Interviewer: The target is a DUF4265 domain-containing protein from Actinomycetes: MFGGPATALGMGAEVLAPDRVRLPFAPWAALNAAKGDIFRVQRGTDGELWVQEKLEASGYCAIRVVLASDSPLGPLDTGTEVILEKFTALGVTGGGMFGLAVIDVPPEADLYLVRHLLNSGARDGWWDYDELCVTDAWNAAEAP

The starting minibinder has 63 residues: MSLEQLILLAAAIAYNAPYYPRYPGVVRFPAEVRIEPNSDDEVTLTFKQGDETSEITLRKRKR

Computed backbone of the complex, before any changes:
């Protein structure tokens, strides 16, 4: 059951100015936001900073990778680290917990190789993934 | 792990909980959030942001 419009996802962010924040990492649940993005915010009556619009896109992509139900990559309590280790050589970092990882893909990464690894893992039953926030360059980098 | 613990982990994921102590500027993304236990071992987090919906399924044990 959905709550009302006041329901929200939250995260910590770097405050650049009273009306601006920079995301230090991608949110793990929210869409259309990536590491380094700068958002305009408005302080609400509750004292918290409500996202209004993206002012600057950093060029990072945010991809959420979740262990598949039958994944051979092991138990959930170490699953996030196993996922993240697969991407380390590609210059990709991230965070997560409990078999969920959100990877922060820098614009200088080899996007073809990142997409290839994601698709190979999905094909092999390692994980499922979501594109939380992607760029035109990401979309143009087709995996074989 | 209990279902209560799985629900707490789902909430921690929704708020990127490990980052709060380092980045005290708490920001909010307008969204509707639903946490639905499917079984003793599985919970689904559904997140609706405007017209877009996404889901995360968290499973605490595999066979």
């Amino acid at each position: 059951m959905f709550g009302g419009p006041a329901t929200a996802l939250g995260m910590g962010a770097e405050v650049l100015a009273p009306d601006r924040v920079r995301l230090p990492f991608a949110p793990w649940a929210a869409l259309n936001a990536a590491k380094g993005d700068i958002f305009r915010v408005q302080r609400g009556t509750d004292g918290e900073l409500w996202v209004q619009e993206k002012l600057e896109a950093s060029g990072y992509c945010a991809i959420r990778v979740v262990l598949a139900s039958d994944s051979p990559l092991g138990p959930l309590d170490t699953g996030t680290e196993v996922i993240l280790e697969k991407f380390t050589a590609l210059g990709v970092t991230g965070g997560g917990m409990f078999g969920l990882a959100v990877i922060d893909v820098p614009p200088e990464a080899d996007l073809y190789l990142v997409r290839h690894l994601l698709n190979s893992g999905a094909r092999d039953g390692w994980w499922d993934y979501d594109e939380l926030c992607v760029t035109d360059a990401w979309n143009a980098a087709e995996a074989p | 792990m209990s279902l209560e613990q799985l629900i707490l982990l789902a909430a921690a994921i929704a708020y990127n909980a490990p980052y709060y102590p380092r980045y005290p500027g708490v920001v909010r993304f307008p969204a509707e959030v639903r946490i639905e236990p499917n079984s003793d071992d599985e919970v689904t987090l559904t997140f609706k942001q405007g017209d877009e919906t996404s889901e995360i399924t968290l499973r605490k044990r595999k066979r």

Where do they meet?

Designer: The binder's first strand and flanking loops pair with target backbone around L9 to A13 and L49 to V51. Its helices cover target W28, M97 and F98. All structures and effects here come from a predictive model, and real binding may differ.

Interviewer: Binder E32, in strand 2, has no steady target contact. Is E32N a gain, a loss or neutral?

Designer: Neutral, as predicted. N32 only grazes target A6, so this position probably contributes little.

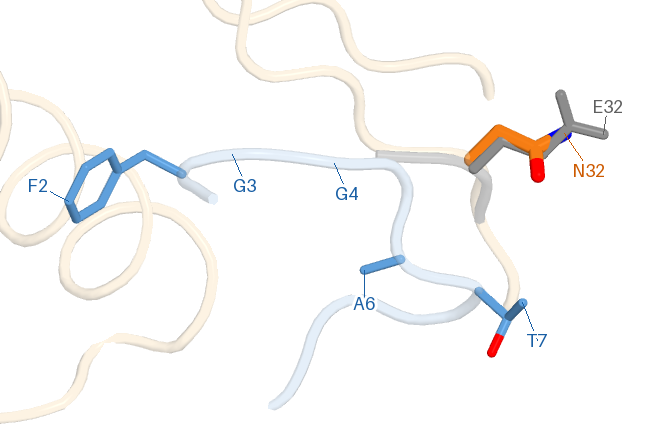
E32N near target A6 and T7, with the old side chain gray, the new one orange and target residues blue. These views use one predicted model apiece and draw its polar contacts as dashes; the discussion ignores those that don't recur across predictions.

Interviewer: Binder loop residue G25 shares a backbone hydrogen bond with target A13. Does G25N raise binding?

Designer: It does in the model. N25 keeps that bond and adds packing against target V15, which may outweigh contacts lost nearby. G25N joins the parent sequence.

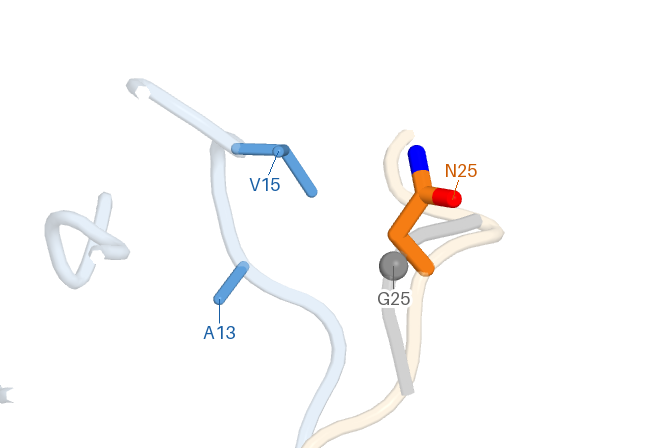
G25N beside target A13 and V15.

Interviewer: In binder strand 3, F47 touches target L9 and A29. Would F47V loosen the hold?

Designer: No, the predicted hold tightens, and F47V is kept. V47 touches only target L9, while binder I13 and P18 gain contacts with target W28 and M97, respectively. Less bulk may let the helices settle.

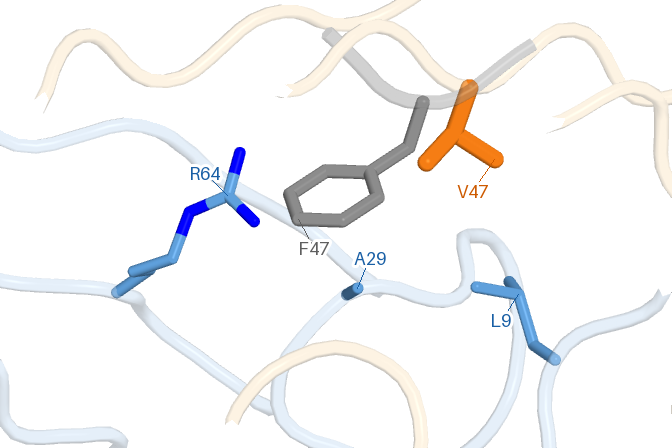
F47V with target L9, A29 and R64.

Interviewer: R28, in binder strand 1, forms a salt bridge with target E48 and lies against target A8 and W50. Would R28H disrupt binding?

Designer: No, predicted binding looks undisturbed. Histidine hydrogen-bonds to target E48 and preserves the strand pairing, which apparently suffices. The parent sequence keeps R28.

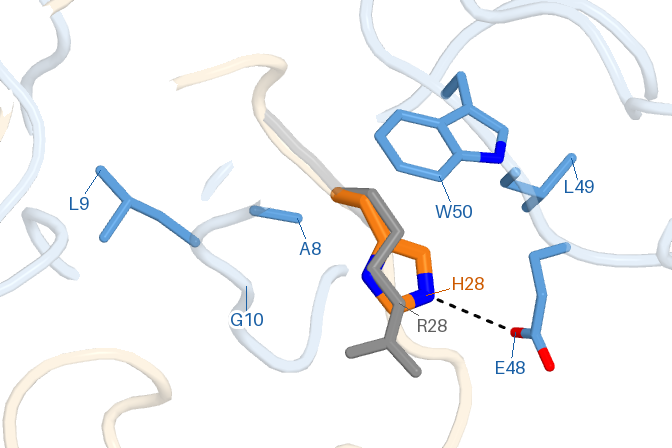
R28H with target E48, L49 and W50.

Interviewer: Binder Y15, in helix 1, contacts target A8 and G10, and binder N25 meets target A13 and V15. Binder loop residue F29 sits among target M11, L23, A33, F39 and V51. How does Y15W/N25R/F29E compare with the parent sequence?

Designer: It probably underperforms by a wide margin. W15 still touches target G10 and R25 bridges to target E48, but E29 loses the hydrophobic pocket. Burying a charge is costly, making F29E the likeliest cause, though it isn't isolated.

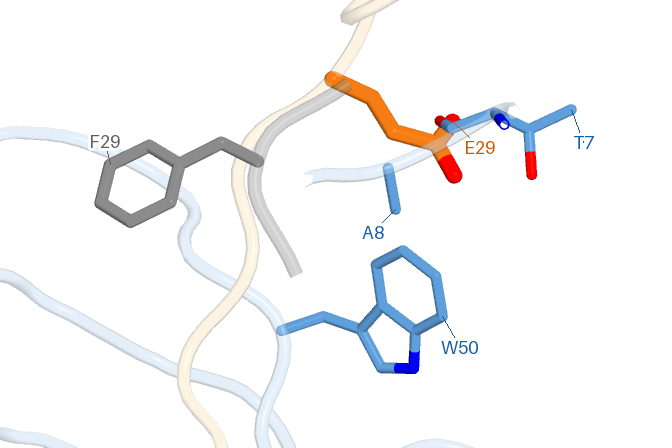
F29E near target T7, A8 and W50, with the old binder laid onto the new pose.

Interviewer: V26, in binder strand 1, skims target M11, G12 and L49. Is binding increased, decreased or unchanged with V26E?

Designer: Unchanged, by prediction. E26 approaches the like charge of target E48, but may be too peripheral for that to matter.

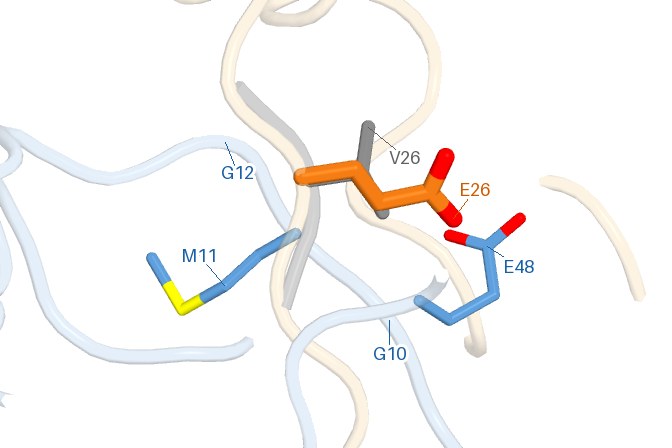
V26E with target M11, G12 and E48.

Interviewer: N25V/F29S again replaces the binder residues beside target V15 and in the pocket. Gain, loss or neutral?

Designer: A large predicted loss. Both positions keep their backbone bonds, and V25 still meets target V15, but S29 reaches only target V51 in the pocket. That again suggests the ring matters, without isolating it.

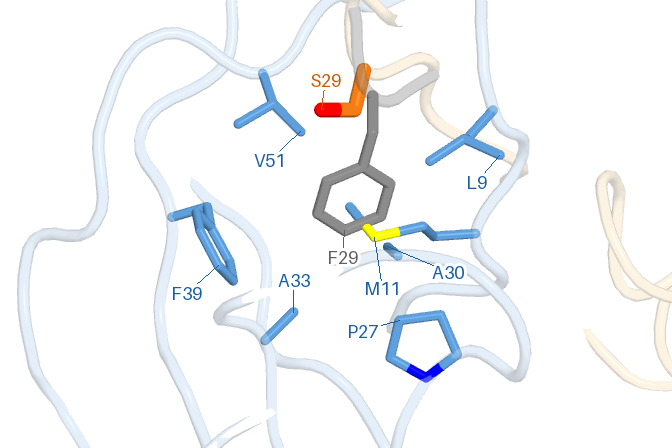
F29S amid target M11, A33, F39 and V51.

Interviewer: I56, in binder strand 4, rests on target R64, V66 and L100. Does I56Q raise binding?

Designer: It doesn't; computed binding is flat. Glutamine keeps those contacts and hydrogen-bonds to target R64, perhaps just repaying the cost of shedding water.

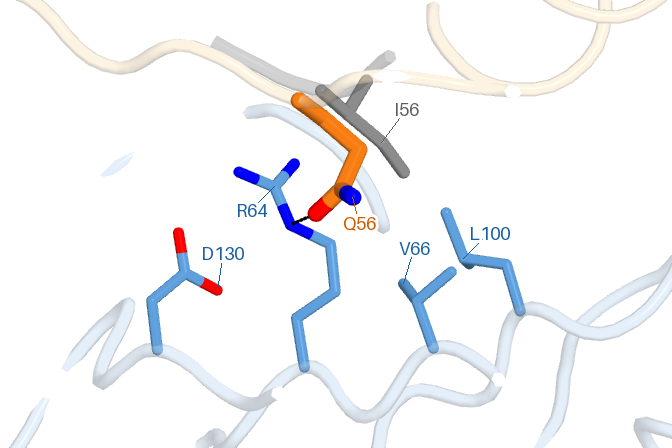
I56Q with target R64, V66 and L100.

Interviewer: Binder loop residue A31 touches target L9, and R34, in binder strand 2, hydrogen-bonds to target M1. Would A31V/R34E loosen the hold?

Designer: Yes, it loosens in the model. V31 still meets target L9, while E34 has no steady partner. Either the lost bond or crowding by valine could be responsible.

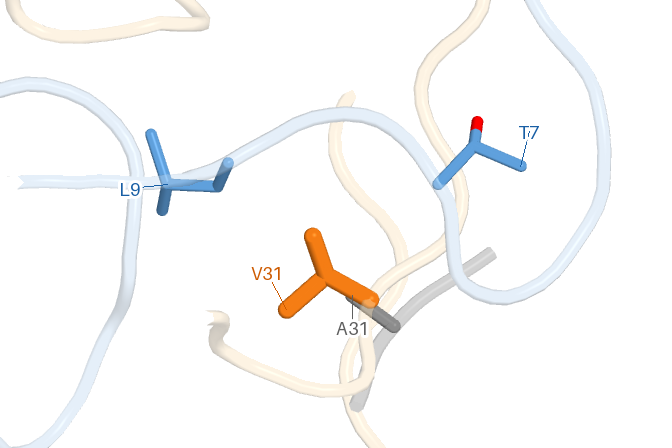
A31V beside target T7 and L9.

Interviewer: In binder helix 2, P18 touches target W28 and M97, and Y20 touches target M11. S54, in binder strand 4, meets target L31. Would P18L/Y20Q/S54E disrupt binding?

Designer: Yes, predicted binding is badly disrupted. E54 gains a salt bridge with target R64, but L18 and Q20 disengage, and binder helix 1 loses contacts too. Lost helical packing plausibly dominates.

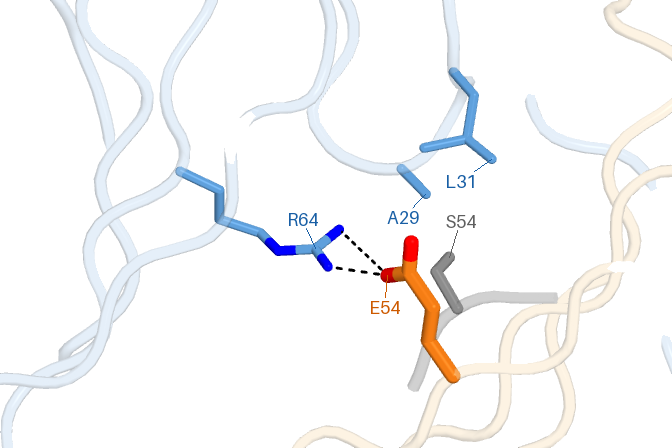
S54E with target A29, L31 and R64.

Interviewer: Binder Y15 hydrogen-bonds to the backbone of target A8, while binder V26 only brushes the surface. How does Y15F/V26R compare?

Designer: It probably outperforms the parent sequence, and both mutations carry forward. F15 loses that bond but lies against target L9 and G10, while R26 grazes target E48. Nonpolar packing, charge attraction or both may help.

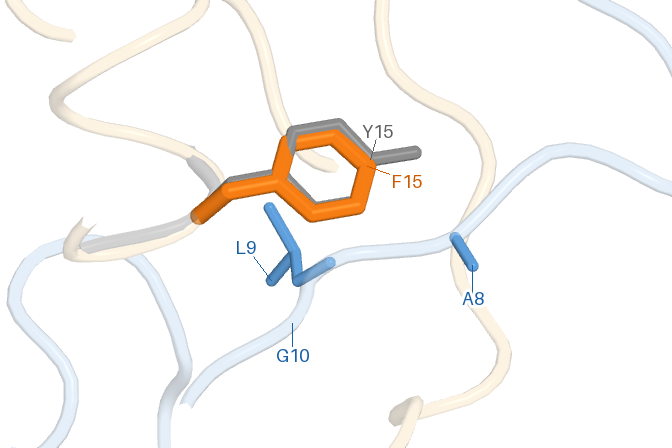
Y15F with target A8, L9 and G10.

Interviewer: Binder R28 pairs with target E48, and binder S54 touches target L31. How would you classify binding with R28N/S54M?

Designer: Decreased, the model predicts. N28 trades the salt bridge for hydrogen bonds, and M54 spreads over target A29, L31, R64 and L132. Histidine lost that bridge harmlessly, so the contacts leave this unexplained.

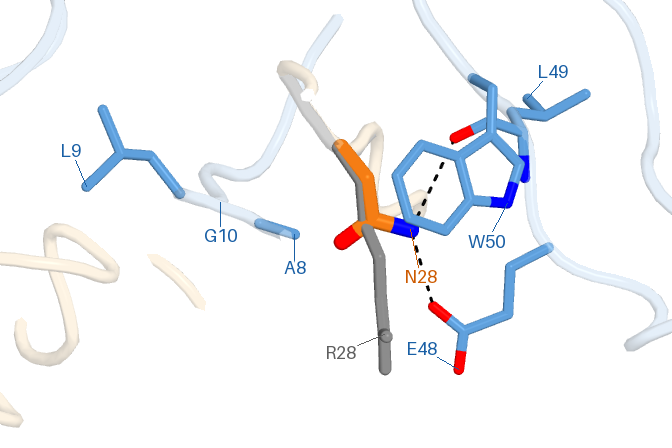
R28N with target A8, E48, L49 and W50.

Interviewer: Binder loop residue N16 bonds to the backbone of target A26 and W28 and touches target M11, F25 and P27. V33, in binder strand 2, meets target L9. How would you label N16Q/V33I?

Designer: A predicted loss. Q16 keeps the bonds but leaves target M11 and F25, while I33 adds contacts with target T7 and A8. The longer amide may fit less snugly, though either mutation could be responsible.

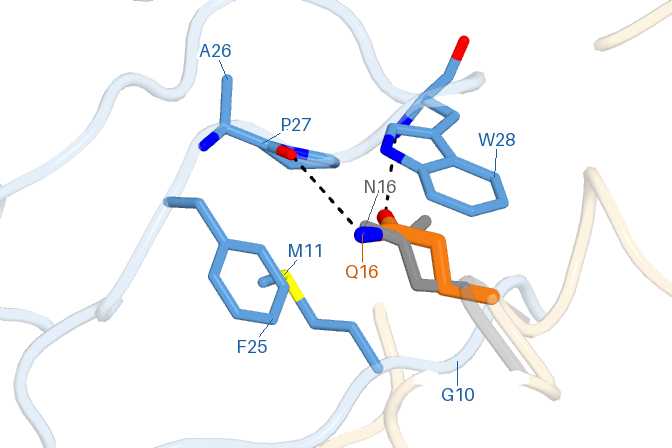
N16Q with target M11, F25, A26 and W28.

Interviewer: Binder S54 rests against target L31. Does S54R raise binding?

Designer: It doesn't; predicted binding stays level. Arginine adds a salt bridge with target D130, perhaps offset by binder E52 losing its bond to target N32. The parent sequence stands.

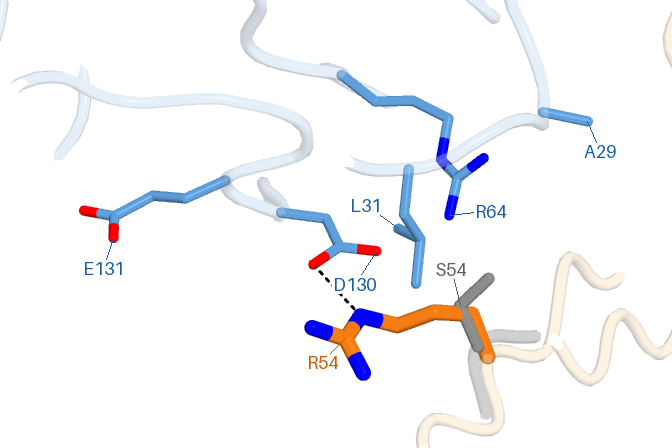
S54R with target L31 and D130.

Interviewer: A11, in binder helix 1, has no steady contact. Binder Y20 touches target M11 and G12, and binder S54 touches target L31. Would A11K/Y20F/S54R loosen the hold?

Designer: No, it is expected to tighten, and all three are kept. K11 makes no steady contact, F20 keeps tyrosine's partners, and R54 bridges to target D130. S54R alone is neutral, so the other mutations or the combination presumably matter, though the contacts don't show how.

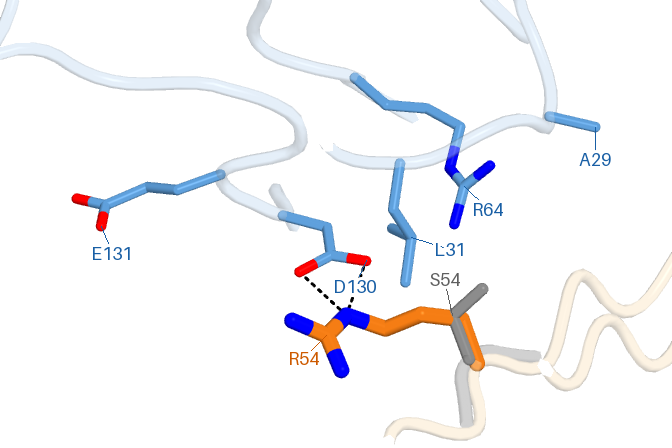
S54R within A11K/Y20F/S54R, with target L31, R64 and D130.

Interviewer: Binder V33 now touches target T7 and L9, with a backbone bond to the former. Would V33E disrupt binding?

Designer: Yes, modelled binding weakens. E33 keeps both neighbours but loses the bond, and binder I35 leaves target T7. A charge probably suits this partly nonpolar spot poorly.

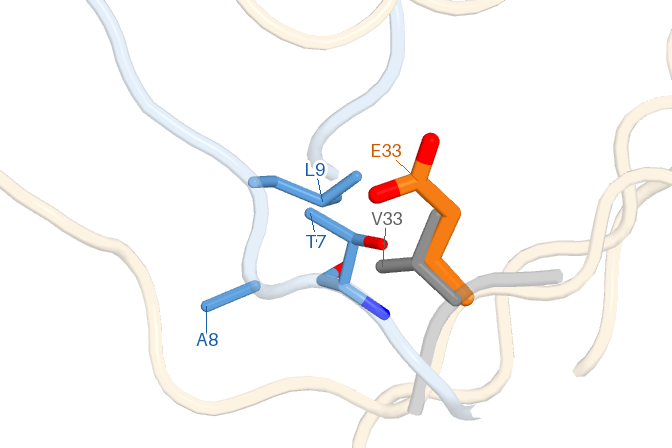
V33E with target T7, A8 and L9.

Interviewer: Which variant ranks highest overall?

Designer: A11K/Y15F/Y20F/G25N/V26R/F47V/S54R, predicted to be far better than the start, with a confidently modelled interface: MSLEQLILLAKAIAFNAPYFPRYPNRVRFPAEVRIEPNSDDEVTLTVKQGDETREITLRKRKR

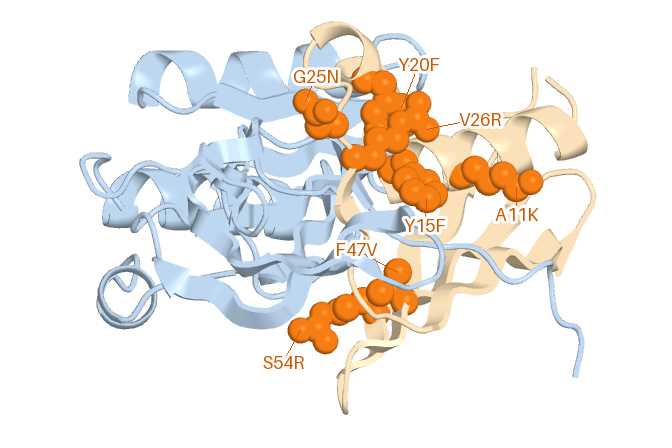
The final complex, with the target pale blue, the binder pale orange and mutated side chains as orange spheres.

Interviewer: What does this target want from a binder?

Designer: The predictions favor backbone pairing through binder positions 25 to 33, supported by hydrophobic packing. Single mutations support asparagine over glycine at 25, valine over phenylalanine at 47, and valine over glutamate at 33.

Combined mutations suggest, less certainly, a ring at binder 29 against target M11 and V51, phenylalanines at binder 15 and 20, and binder N16 and P18 beside target W28. Binder 28 accepts arginine or histidine facing target E48.

The predictions argue against polar replacements at binder 29 and against sacrificing helical packing. Extra polar bonds at binder 54 or 56 bring no expected gain on their own.